# Designing a nanobody against bacterial urease subunit gamma

The target is urease subunit gamma: MKLNYPESIAYISSELMEAARDGKMTVAEMMDWGTKLLTRDQVMEGVPEMIHDVQIECLFPDGNKLVTVHDPIR

The starting nanobody, numbered sequentially along its chain, is: QVQLQESGGGLVQAGGSLRLSCAASGSSIDGWVMGWYRQAPGKQRELVAVIEGGSLTYADSVKGRFTISRDNAKNTVYLQMDSLRPEDTAVYYCNAFNLLEPNTTYWGQGTQVTVSS

Here is the predicted structure of the unmutated complex.
């Protein structure tokens, strides 16, 4: 089943927040990893081109940090 | 539980205009992410426009011709479609998403738009 626009953002956001809580990646590593969470064939047509950024304040073990993933669906 | 009902589809000549409506019942859609999608025969359903708060986003193929809007008092979302082309022919679907319920989306049954050349 292909994800629509808000489902895609919610999925990416959830994965980033969980990964931040685990504390095993830096912000930079998560920004790169965030581009690998969904592929074009997992989402509805048009969704990749219309999601430009996903920006989430994530809780890491050492505090809140802003994670921005540019063009997350490639 | 939310029900969505689209209306306003029909047959129109190229260059014409239509306004689609998506009336929601069962809950207020204030603050929800609302969108219009379309599916032409033999094609996959595709995203057309999204409204979230004051943010409006459009597919490149419809920019400048289509306008998404909402009227929270009527619990309704609209898609104004101007300068219609035969390529816009499709069933148009309304979608609603409450960020507080991220595992649930709601779809309408669709309304047919047919643009003749």
């Amino acid at each position: 089943m292909k994800l629509n626009y808000p489902e895609s953002i919610a999925y990416i956001s959830s994965e980033l927040m969980e990964a931040a809580r685990d504390g095993k990646m830096t912000v930079a590593e998560m920004m790169d990893w965030g581009t690998k969470l969904l592929t074009r064939d997992q989402v509805m047509e048009g969704v990749p081109e219309m999601i430009h950024d996903v920006q989430i304040e994530c809780l890491f073990p050492d505090g809140n940090k802003l994670v921005t993933v540019h063009d997350p669906i490639r | 539980q939310v029900q969505l009902q689209e209306s306003g589809g029909g047959l129109v000549q190229a260059g014409g205009s239509l306004r689609l409506s998506c009336a929601a019942s069962g809950s207020s859609i204030d603050g929800w992410v609302m969108g219009w999608y379309r599916q032409a025969p033999g094609k996959q359903r595709e995203l057309v426009a999204v409204i979230e708060g004051g943010s409006l986003t459009y597919a490149d193929s419809v920019k400048g011709r289509f306008t998404i809007s909402r009227d929270n008092a009527k619990n309704t979302v609209y898609l104004q479609m101007d300068s219609l082309r035969p390529e816009d022919t499709a069933v148009y679907y309304c979608n609603a998403f409450n960020l507080l319920e991220p595992n649930t989306t709601y779809w309408g049954q669709g309304t047919q738009v047919t643009v003749s050349s």

Every structure and effect on binding described here is computed rather than measured.

## F97V

The binder's Phe97, in the CDR3 loop, rests against target Pro6. Would F97V hurt the binder's grip?

Yes, it is predicted to weaken binding greatly, and no reliable pose emerges. Valine may cover the proline too poorly when nothing else compensates. The starting design remains the parent sequence, the best so far, on which variants are built.

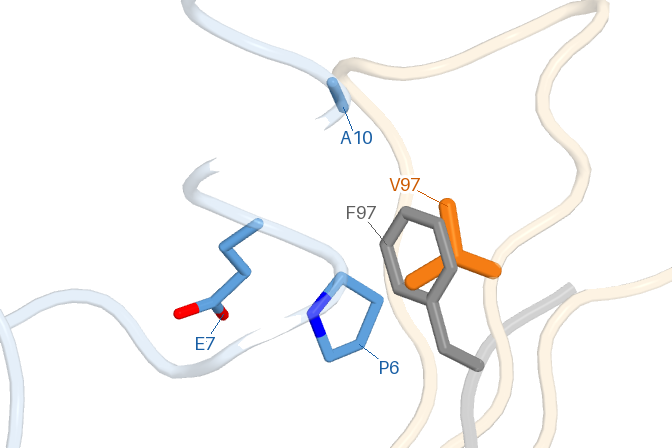
F97V beside target Pro6, Glu7 and Ala10, with the old side chain gray, the new one orange and target residues blue. Throughout, dashed lines are the polar contacts of just the one model drawn; the text counts only contacts that most of the models share.

## T57F

In the binder's CDR2, Thr57 lies against target Met50. Would T57F harm how the nanobody sticks?

Yes, predicted binding falls sharply, and the binder's placement becomes uncertain. Aromatic rings often suit methionine, but this one may be too large for the space.

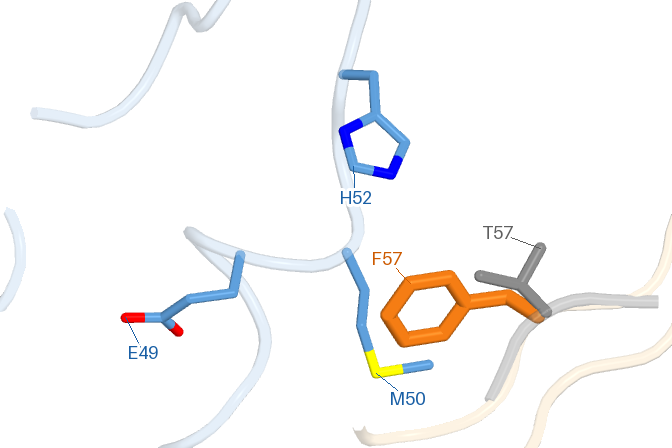
T57F overlaid on the parent pose, near target Glu49, Met50 and His52.

## T57V and Y58F

Next to binder Thr57 and its contact with target Met50, binder Tyr58 grazes the same methionine. Does T57V with Y58F improve binding?

No, it is predicted to be much worse, with no dependable pose. Each substitution removes a hydroxyl while roughly preserving shape, so polarity may matter here, though the two effects cannot be separated.

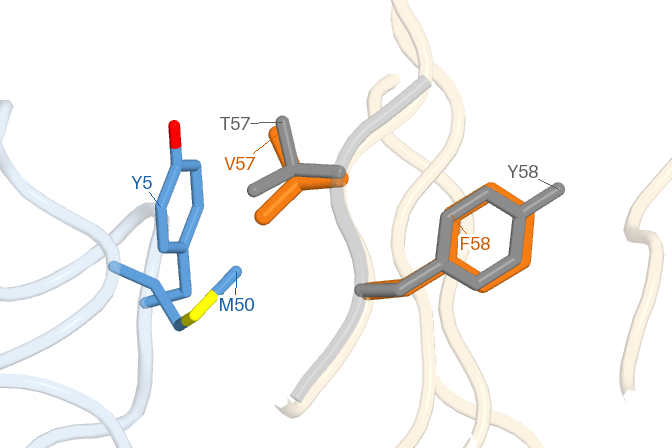
T57V and Y58F with target Tyr5 and Met50.

## T105D

The binder's CDR3 residue Thr105 touches target Glu7 and hydrogen-bonds to it. How does T105D compare with the parent sequence?

It comes out ahead in predicted affinity. Asp105 still lies against target Glu7 but now hydrogen-bonds to target Asn4. A carboxylate is a good partner for an asparagine amide, which may outweigh bringing two negative charges close. T105D joins the parent sequence.

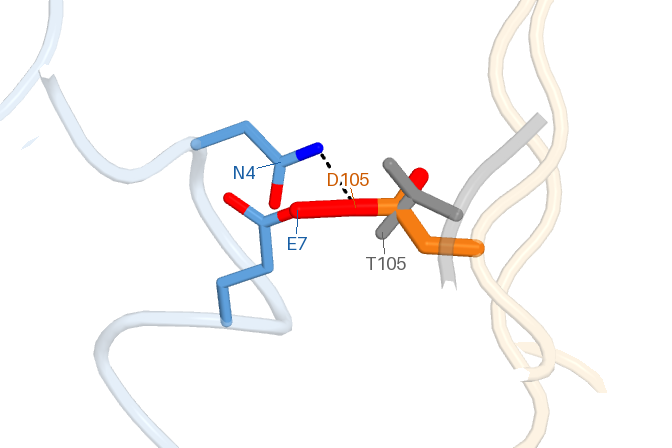
T105D with target Asn4 and Glu7.

## Y58W and F97Y

Binder Tyr58 brushes target Met50, while binder Phe97 now contacts target Pro6 and Ala10. Is Y58W with F97Y helpful, harmful or neutral?

Harmful, by the prediction. Trp58 makes no more of the methionine than tyrosine does. Tyr97 keeps target Pro6 but trades Ala10 for Glu7, so its hydroxyl may draw the ring off a useful nonpolar contact. Either substitution could be responsible.

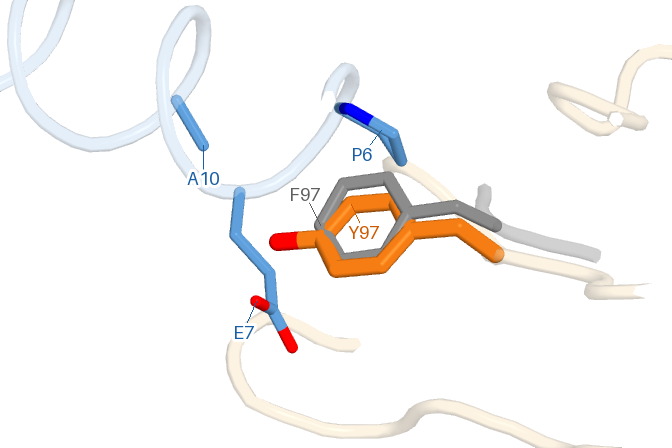
F97Y with target Pro6, Glu7 and Ala10.

## Y58F and F97R

This variant replaces the same binder rings, Tyr58 at the edge of target Met50 and Phe97 on target Pro6 and Ala10. Would Y58F with F97R loosen the grip?

Yes, modelled binding is far weaker, and the nanobody cannot be placed with confidence. The likelier cause is arginine, whose charge is poorly suited to covering proline and alanine.

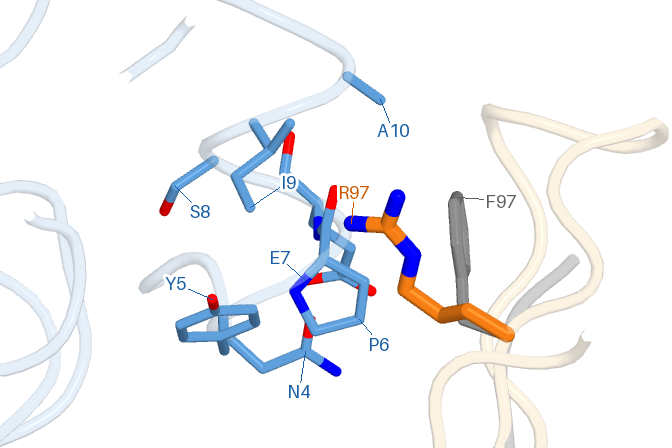
F97R overlaid on the parent pose, beside target residues Asn4 through Ala10.

## Y58L and F97V

Y58L and F97V put smaller aliphatic side chains where binder Tyr58 skims target Met50 and binder Phe97 covers target Pro6 and Ala10. Would they hurt binding?

Yes, they are predicted to. Leu58 stays marginal, and Val97 reaches only target Pro6. Elsewhere, binder Arg45 meets target Met44, binder Asn95 hydrogen-bonds to target Asn4, and binder Leu99 settles on target Pro6. These gains apparently fail to offset the packing lost by binder Val33, Asp105 and Trp107 against target Tyr5, Glu7 and Asn4, respectively.

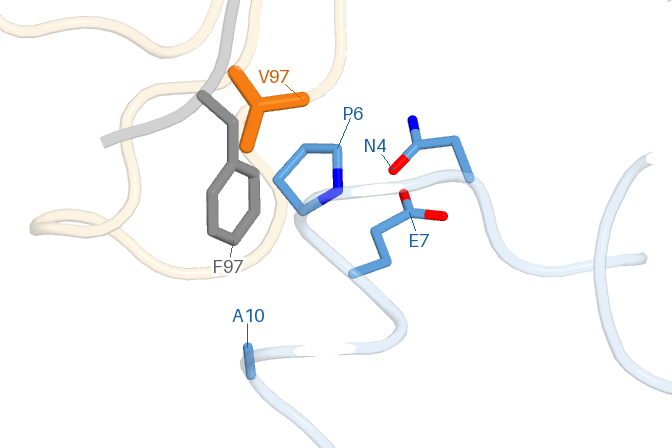
F97V with target Asn4, Pro6, Glu7 and Ala10.

## V50F and N95W

The binder's Val50, in CDR2, sits against target Tyr5, and its Asn95, in CDR3, lightly touches target Asn4 and Pro6. Does V50F with N95W tighten binding?

No, computed binding is much poorer, and no convincing pose appears. Two large rings probably crowd this stretch of the target, though either alone might do so.

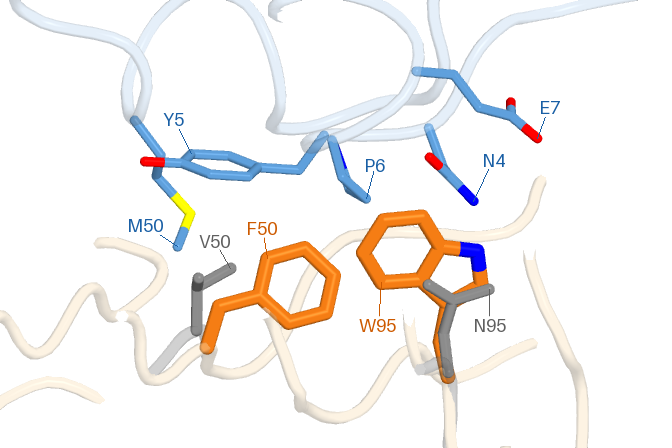
V50F and N95W overlaid on the parent pose, near target Asn4 through Glu7 and Met50.

## V50L

V50L alone adds one carbon to the binder side chain that meets target Tyr5. How does its affinity compare with that of the parent sequence?

It is predicted to fall far short, with no trustworthy pose. Leucine is also hydrophobic, so the fit against the tyrosine seems to depend on valine's compact, branched shape.

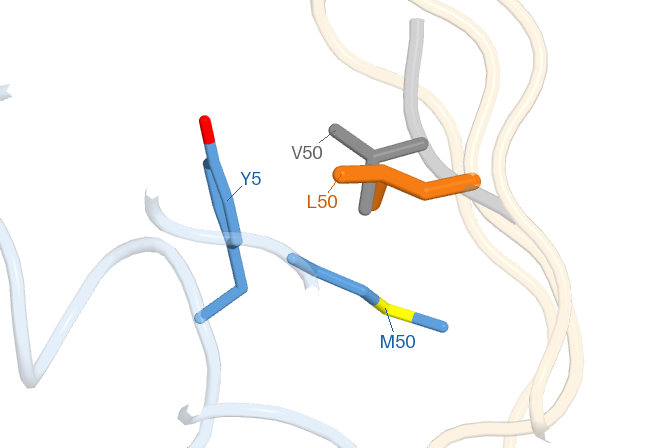
V50L with target Tyr5 and Met50.

## A59V and L99S

Binder Ala59, in CDR2, only grazes target Met50, and binder Leu99, in CDR3, has no consistent partner. Does A59V with L99S help, hurt or change nothing?

It hurts predicted binding, and the nanobody docks differently. Ser99 contacts target Leu66, with a hydrogen bond between their backbones, while Val59 brushes target Asp32. This arrangement seems a poorer substitute, and the contacts do not reveal which substitution prompts it.

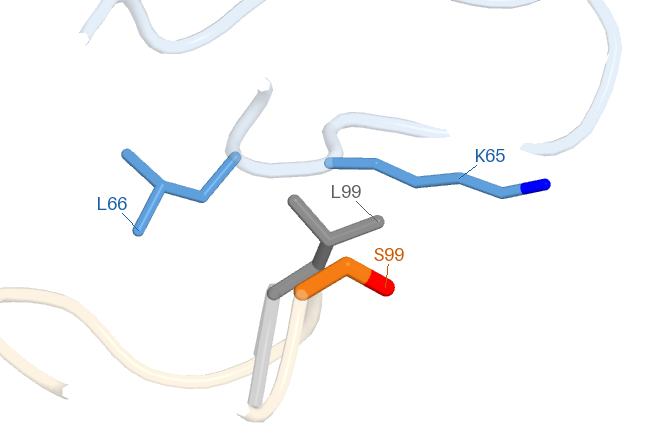
L99S near target Lys65 and Leu66, with the parent binder overlaid on the variant's pose.

## V50A and L99V

V50A trims the binder's contact with target Tyr5, and L99V shortens its unengaged Leu99. Would the pair weaken the binder's hold?

Yes, binding is expected to drop, again in a different pose. Val99 lies against target Val27 and Lys65 and forms a backbone hydrogen bond with target Leu66, while Ala50 just reaches target Ala28. Weaker packing on the tyrosine may release the original site, although both variants that dock this way also replace binder Leu99.

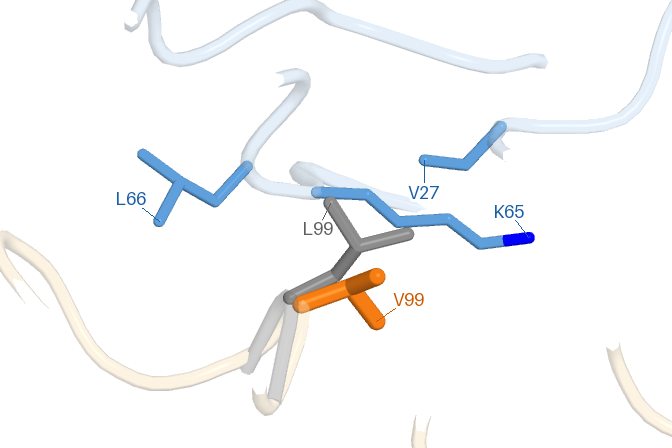
L99V near target Val27, Lys65 and Leu66, with the parent binder overlaid on the variant's pose.

## F97G and L99T

F97G removes the binder ring covering target Pro6 and Ala10, and L99T replaces a leucine with no lasting contact. Would this harm how the nanobody sticks?

No, it is predicted to help. Gly97 hardly reaches target Pro6, and binder Val33 loses its contact there, but Thr99 now rests on target Pro6 and Ile9. Glycine may provide the room or flexibility for threonine to take over the packing. Neither is tested alone, and both enter the parent sequence.

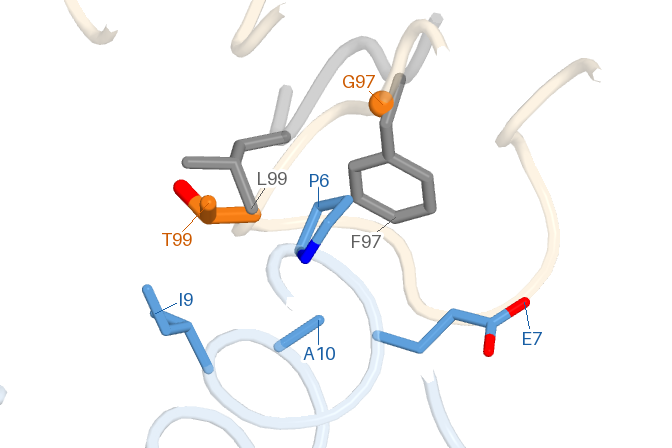
F97G and L99T with target Pro6, Glu7, Ile9 and Ala10.

## Y58F and T104D

Binder Tyr58 still skims target Met50, and binder Thr104, in CDR3, has no stable contact. Does Y58F with T104D make binding better?

Yes, predicted binding goes up. The contacts do not explain why, since Phe58 remains peripheral and Asp104 finds no steady partner. Both substitutions are carried forward.

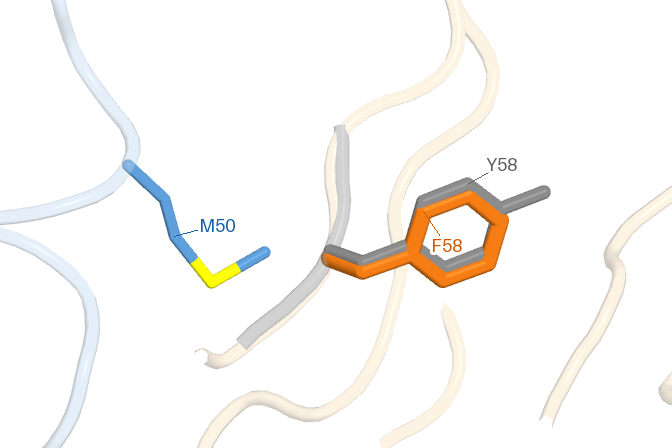
Y58F beside target Met50.

## E52L

In the current parent sequence, CDR2 residue Glu52 hydrogen-bonds to target Tyr5. How does the E52L variant measure up?

Its computed affinity is far lower, and its pose is unresolved. Leucine's side chain cannot accept a hydrogen bond, which suggests that the tyrosine needs a polar partner as well as nonpolar packing.

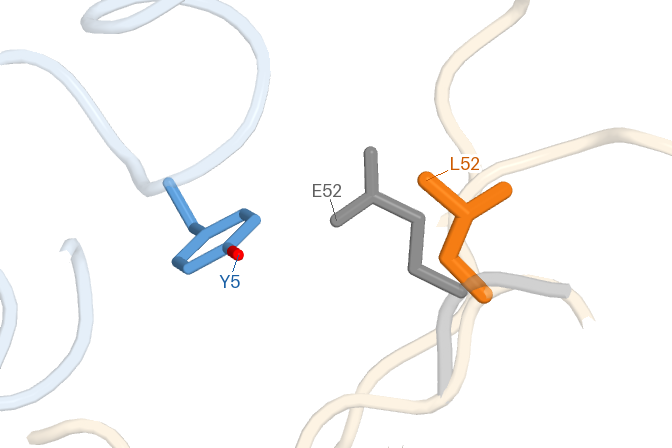
E52L overlaid on the parent pose, beside target Tyr5.

## G97D and D105N

Binder Gly97 lies at the fringe of target Pro6, while binder Asp105 bonds to target Asn4 and touches Glu7. Is G97D with D105N a gain, a loss or neither?

A large predicted loss, with no reliable placement. Asparagine removes the like-charge pairing with target Glu7 but may weaken the bond to Asn4, and Asp97 may bury a charge against the proline. Their shares in the loss are unknown.

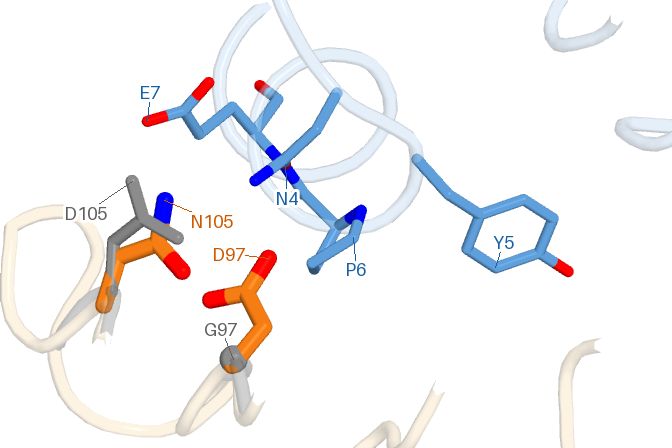
G97D and D105N overlaid on the parent pose, near target Asn4, Tyr5, Pro6 and Glu7.

## V50T and G97A

V50T introduces a hydroxyl where binder Val50 meets target Tyr5, and G97A adds a methyl where binder Gly97 grazes target Pro6. Would they hurt the grip?

Yes, modelled binding weakens severely, leaving the pose uncertain. Threonine may be too polar for the ring contact, or alanine may restrict a loop shape that glycine allows.

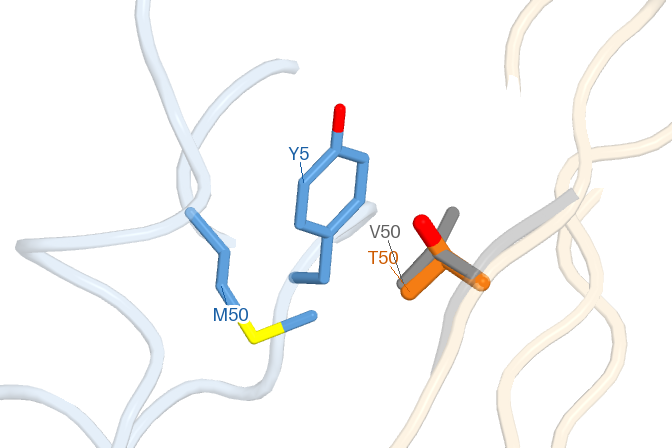
V50T overlaid on the parent pose, near target Tyr5 and Met50.

## N95S and P102I

In the binder's CDR3, Asn95 brushes target Asn4 and Pro6, and Pro102 rests on target Ala10. Would N95S with P102I impair binding?

Yes, it is predicted to hurt badly. The pose shifts, leaving Ser95 without a regular contact and Ile102 only skimming target Glu57 and Leu66. Losing proline's rigidity may reshape the loop, though serine could contribute too.

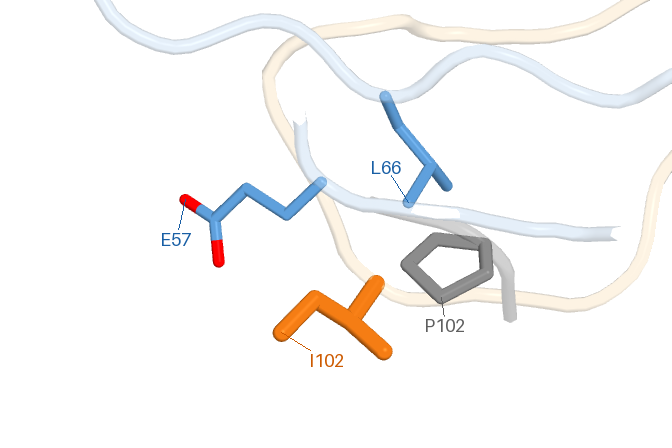
P102I near target Glu57 and Leu66, with the parent binder overlaid on the variant's pose.

## What this target wants from a binder

The best design carries Y58F, F97G, L99T, T104D and D at position 105 from T105D. It has a confidently modelled interface and is predicted to bind far better than the start.

Its sequence is: QVQLQESGGGLVQAGGSLRLSCAASGSSIDGWVMGWYRQAPGKQRELVAVIEGGSLTFADSVKGRFTISRDNAKNTVYLQMDSLRPEDTAVYYCNAGNTLEPNDDYWGQGTQVTVSS

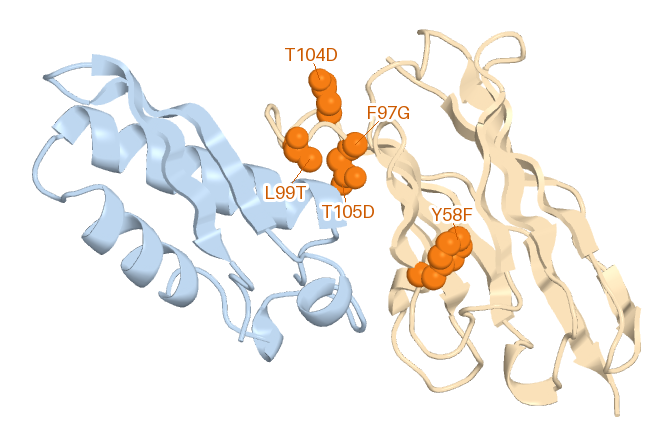
The final complex, with the target pale blue, the binder pale orange and side chains that differ from the start as orange spheres.

The predictions favor a binder that surrounds target Asn4, Tyr5 and Pro6. Framework residues, which no variant alters, supply much of the interface. Binder Tyr37 and Trp107 cover target Asn4 and Met44, and Tyr37 also hydrogen-bonds to the backbone of target Tyr5. Binder Gln44 bonds to target Lys2, and binder Glu46 touches target Glu45. Binder Leu47 pairs its backbone with that glutamate and nestles among target Tyr5, Gly46, Val47 and Met50.

In the loops, the predictions favor compact valines at binder positions 33 and 50 against target Tyr5, a hydrogen-bonding glutamate at 52, and a small threonine at 57 against target Met50. In CDR3, they favor Gly97 paired with Thr99 over target Pro6 and Ile9, Pro102 on target Ala10, and Asp105 bonding to target Asn4. Binder Phe58 and Asp104 are favored together, for unclear reasons.

They disfavor resizing binder Val50, adding bulk at 57, making 52 nonpolar and, judging from paired substitutions, placing a charge at 97.